The target is the YopE regulator from Yersinia: MYSFEQAITQLFQQLSLSIPDTIEPVIGVKVGEFACHITEHPVGQILMFTLPSLDNNDEKETLLSHNIFSQDILKPILSWDEVGGHPVLWNRQPLNSLDNNSLYTQLEMLVQGAERLQTSSLISPPRSFS

The starting design is a nanobody of 120 residues: QVQLQESGGGLVQAGGSLRLSCAASGRTSSIDTMAWFRQTPGKEREFVAAINLSSGNALYADSVKGRLTISRGNAKNTVSLQMNVLKPDDTAVYYCAAFAFRDVVSKVYWGQGTQVTVSS

Residues are numbered sequentially along each chain, not by an antibody numbering scheme. All structures and effects on binding described here come from computation, and none is an experimental finding.

The nanobody's CDR3 runs beside a strand of the target, making backbone hydrogen bonds with Gly28 and Lys30. CDR1 meets the target's His37, and CDR2 lies over its Phe49 and Leu51. The framework also takes part: the binder's Phe47 rests on the target's His41, Leu47 and Phe49, its Trp110 covers Pro25 and Val26, and its Asp62 forms a salt bridge with Arg92.

The binder's Ala50 sits against the target's Phe49, so what happens when A50V enlarges it? The variant ranks worse. Val50 still touches Phe49, but the binder's Phe47 no longer does, which suggests that the branched side chain crowds a shared patch.

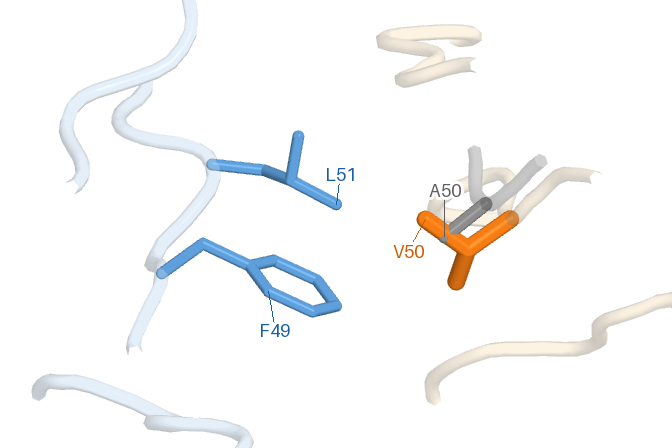
A50V beside the target's Phe49 and Leu51, with the old side chain in gray, the new one in orange and target residues in blue. The close-ups each come from a single predicted structure, whose polar contacts are dashed; the description keeps to bonds found in a majority of the models.

How does V104T fare, given that the binder's Val104 touches the target's Leu17 and pairs its backbone with Lys30? The ranking hardly moves, and the starting design stays. Threonine has nearly the shape of valine and keeps both interactions.

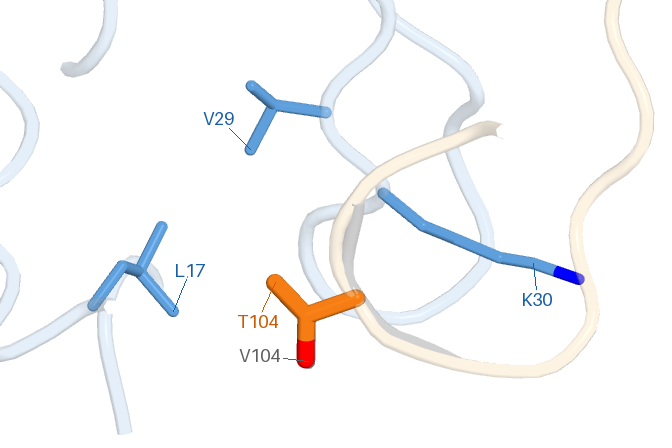
V104T with the target's Leu17, Val29 and Lys30.

The binder's Phe99 lies on the target's Val26 and His37, while Ser106 hydrogen-bonds to Gly28. What follows from F99N and S106N together? This pair ranks far lower, and the complex cannot be modelled with confidence. Asparagine may be too polar for Val26 or too bulky beside Gly28, but the effects cannot be separated.

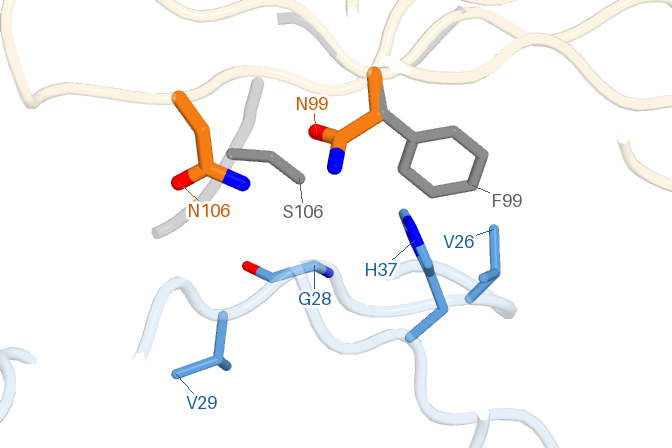
F99N and S106N laid onto the earlier pose, with the target's Val26, Gly28, Val29 and His37.

What about F99L with V104Q, changing the binder's ring over Val26 and His37 and its valine beside Leu17? The combination is predicted to strengthen binding and becomes the best design so far. Leu99 keeps the target's Val26 but leaves His37. Gln104 now lies along Lys30 and adds a hydrogen bond to its backbone. Elsewhere, the binder's Phe47 reaches Thr39, Asp62 bonds with His41 and Val108 meets Glu24, so the whole nanobody may settle differently.

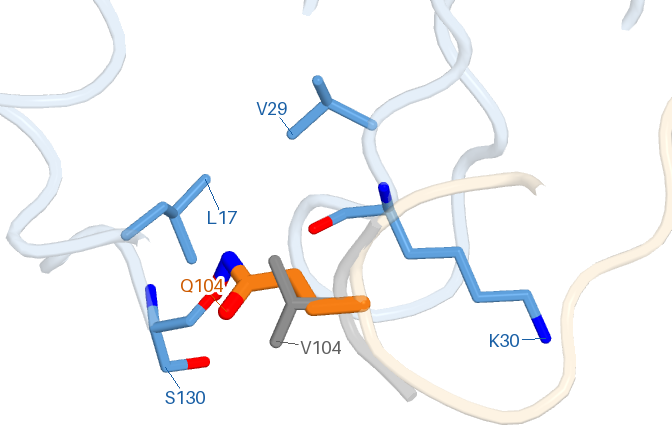
V104Q with the target's Leu17, Val29, Lys30 and Ser130.

With the binder's Gln104 touching the target's Leu17 and Lys30, what does Q104T do? It ranks about level, so glutamine stays. Thr104 keeps Leu17 and the backbone pairing but loses the extra contacts with Lys30, while the binder's Tyr60 reaches Asp81. Since threonine matches both valine and glutamine here, the previous gain probably owes more to Leu99.

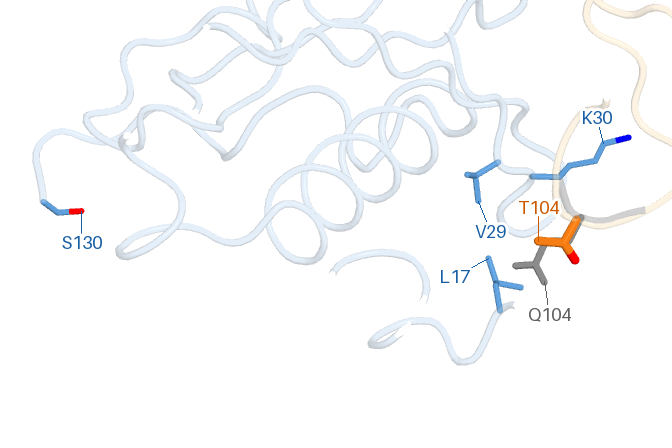
Q104T with the target's Leu17, Val29, Lys30 and Ser130.

The binder's Leu59 rests on the target's Phe49 and Val88, and its Val108 on Glu24 and Val26. How do L59W and V108W affect the design? The result is far inferior by the score, with no reliable placement on the target. One or both tryptophans may be too large for sites already in contact.

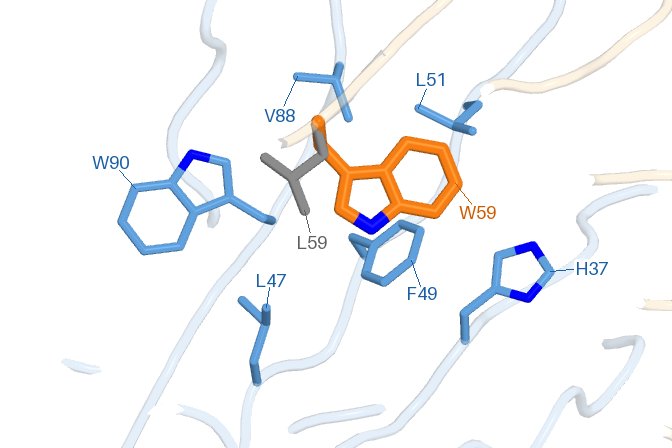
L59W laid onto the earlier pose, with the target's Phe49, Leu51, Val88 and Trp90.

What comes of Q104L and V105F, where the binder's Gln104 meets the target's Leu17 and Lys30 and its Val105 meets Phe12 and Leu17? Together they are predicted to diminish binding. Phe105 adds a contact with Val29, but Leu104 retains only the backbone pairing with Lys30. The larger ring may displace its neighbour, though either mutation could be responsible.

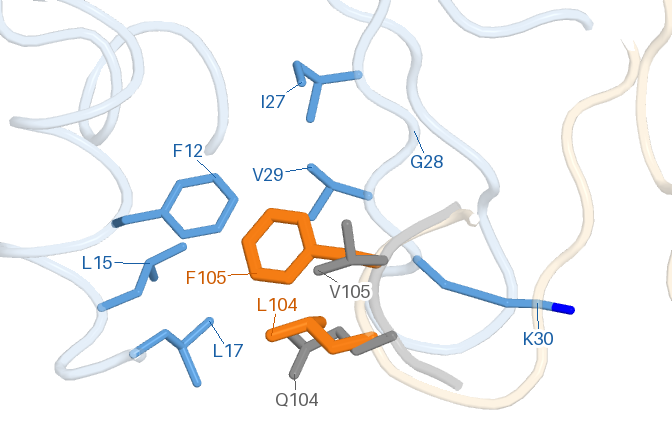
Q104L and V105F with the target's Phe12, Leu17, Val29 and Lys30.

The binder's Ile51 only grazes the target's Leu51, whereas its Phe101 spreads across Gly28, Val29, Lys30 and Ala35. Where do I51L and F101Y leave the ranking? It is essentially unchanged, and neither is kept. Position 51 stays peripheral. Tyr101 preserves the ring's contacts, touches His37 and hydrogen-bonds to the Val29 backbone, perhaps only repaying the cost of taking its hydroxyl out of water.

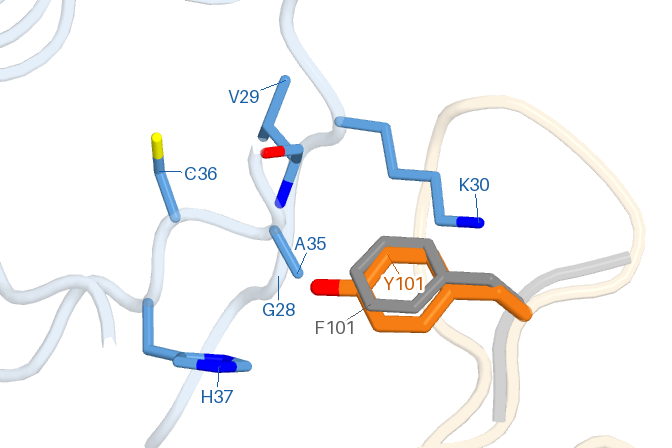
F101Y with the target's Gly28, Val29, Lys30, Ala35 and His37.

In CDR2, Ser55 brushes the target's Leu51 and His86, while Asn57 presses on both and hydrogen-bonds to the Pro87 backbone. How does S55T with N57W compare? It ranks lower. Thr55 meets His86, and Trp57 reaches Phe49 and Val88 but forfeits the hydrogen bond. Despite some gains elsewhere, the binder's Thr33, Phe47 and Ala50 each lose a contact, as if the large ring shifts the nanobody.

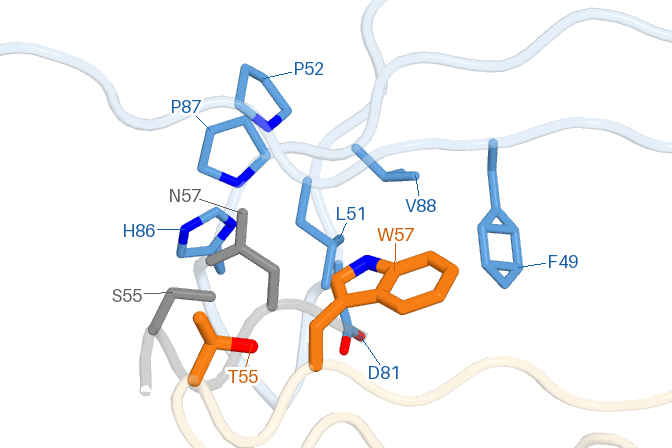
S55T and N57W with the target's Phe49, Leu51, His86, Pro87 and Val88.

And if N57S alone replaces that asparagine beside the target's Leu51, His86 and Pro87? This round ranks higher, and the mutation is carried forward. Ser57 keeps Leu51, leaves His86 and hydrogen-bonds to the backbone of Pro52 instead of Pro87. A smaller polar side chain probably fits this spot more easily.

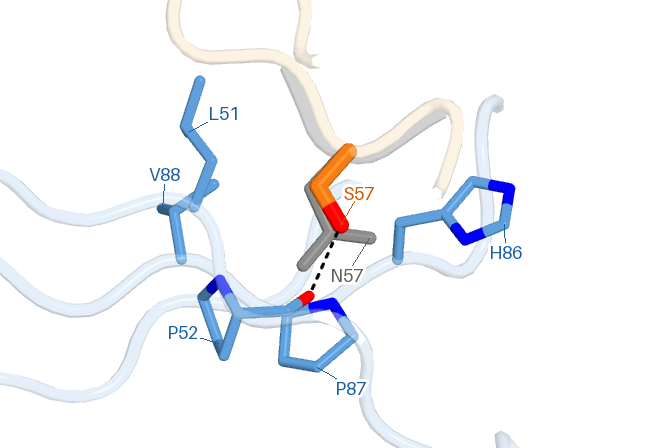
N57S with the target's Leu51, Pro52, His86 and Pro87.

The binder's Asp32 is only loosely in touch with the target's Ala35 and His37, and its Ser106 hydrogen-bonds to Gly28. What is the effect of D32E with S106A? The pair is predicted to boost binding, and both join the best design so far. The longer Glu32 forms a salt bridge with the target's Lys30. Ala106 loses the hydroxyl's bond but keeps the backbone pairing with Gly28. The binder's Asn52 gains hydrogen bonds to Leu51 and Ser53, while Gln104 loses its extra one. The salt bridge is a plausible cause, although neither mutation is tested alone.

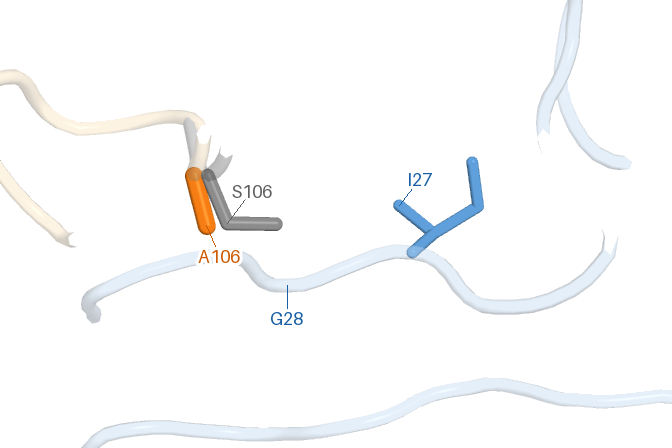
S106A with the target's Ile27 and Gly28.

The binder's Ser57 now touches the target's Leu51 and His86 and bonds to Pro87, with Ile51 still at the margin. What do I51P and S57D bring? The design ranks much worse and yields no dependable binding pose. Proline may distort the start of CDR2, or aspartate may put a charge near a backbone carbonyl to which it cannot donate a hydrogen bond.

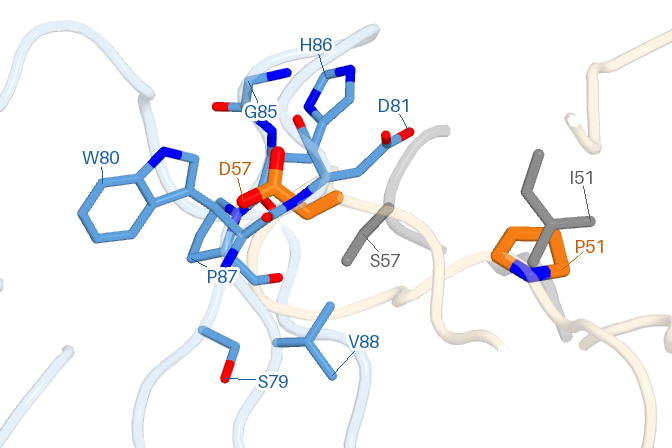
I51P and S57D laid onto the earlier pose, with the target's Asp81, His86, Pro87 and Val88.

How does S55T combine with V108Y, when the binder's Ser55 contacts the target's Ser53 and His86 and its Val108 contacts Glu24 and Val26? The variant is predicted to weaken binding greatly. Thr55 keeps the serine's contacts, and Tyr108 adds hydrogen bonds to the backbone of Val26, Ile27 and Gly28, while the binder's Asn52 loses its bond to Ser53. These contacts do not explain so large a fall. Bulk at 108 is a suspect, as in the tryptophan round, but is not isolated.

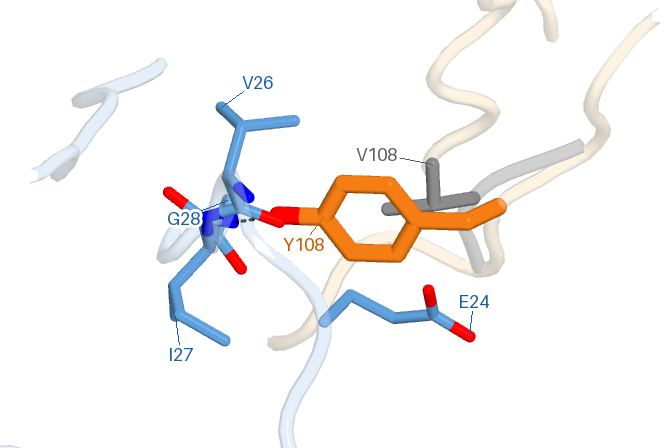
V108Y with the target's Glu24, Val26, Ile27 and Gly28.

What does I51M change, with the binder's Ile51 scarcely reaching the target's Leu51? The ranking holds steady, and isoleucine remains. Methionine is just as remote from the target, so it presumably has little to add.

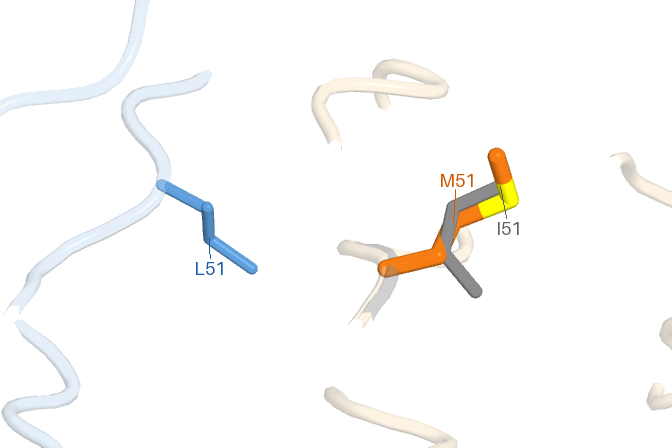
I51M with the target's Leu51.

The binder's Ser55 lies against the target's Ser53 and shares a hydrogen bond with His86, so how does S55Y perform? It ranks about the same and is not adopted. Tyr55 keeps Ser53, but the His86 bond disappears, as do hydrogen bonds from the binder's Asn52 and Ser57. These bonds may count for little, or the ring may compensate.

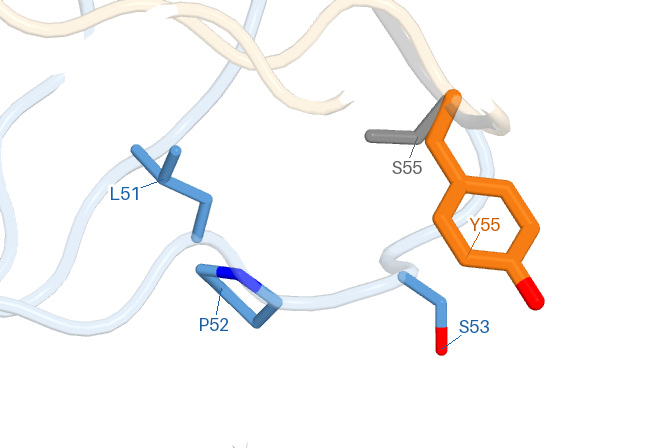
S55Y with the target's Leu51, Pro52 and Ser53.

What happens with G56L, where the binder's Gly56 just skims the target's His86? There is no clear change in rank, so glycine stays. Leu56 makes no closer contact, probably because it points away, and the binder's Asn52 and Ser57 each lose an interaction.

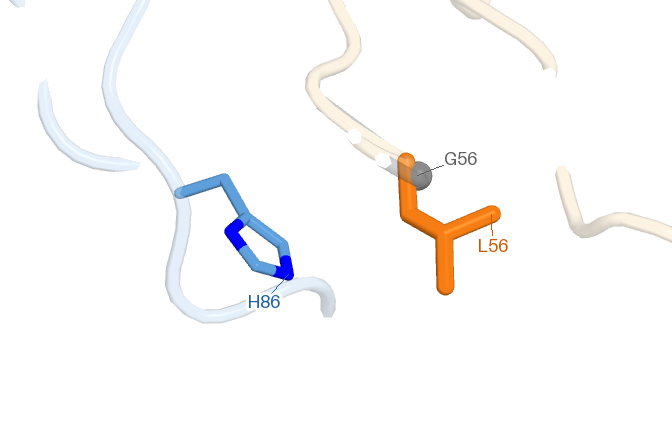
G56L with the target's His86.

The best design overall carries D32E, N57S, F99L, V104Q and S106A. It ranks far higher than the start, and its interface is predicted with confidence: QVQLQESGGGLVQAGGSLRLSCAASGRTSSIETMAWFRQTPGKEREFVAAINLSSGSALYADSVKGRLTISRGNAKNTVSLQMNVLKPDDTAVYYCAALAFRDQVAKVYWGQGTQVTVSS

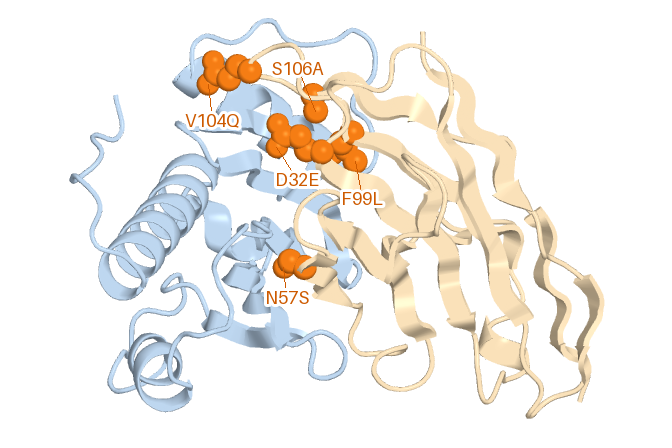
The final complex, with the target in pale blue, the binder in pale orange and the side chains that differ from the start as orange spheres.

Against this target, the predictions favor a CDR3 that pairs its backbone with Gly28 and Lys30 through binder positions 106 and 104. Alanine suffices at 106, and 104 accepts valine, threonine or glutamine. Around that pairing, they favor leucine at 99 on the target's Val26, an aromatic ring at 101, and valines at 105 and 108 against Phe12 and Val26 respectively.

The target's Phe49 patch is served by the binder's Phe47, a small Ala50 and Leu59, with a small, uncharged serine nearby at 57. The favored design also sets Glu32 opposite the target's Lys30 and Asp62 opposite Arg92, and keeps Thr33 on His37 and Trp110 on Pro25 and Val26. Binder positions 51, 55 and 56 tolerate some substitutions but show no gain.

The predictions disfavor valine at 50 and, with less certainty because the mutations come in pairs, large rings at 57, 59, 105 and 108, asparagines at 99 and 106, and proline at 51 with aspartate at 57. Compact side chains that preserve their neighbours' contacts generally fare better than bulky ones that add contacts of their own.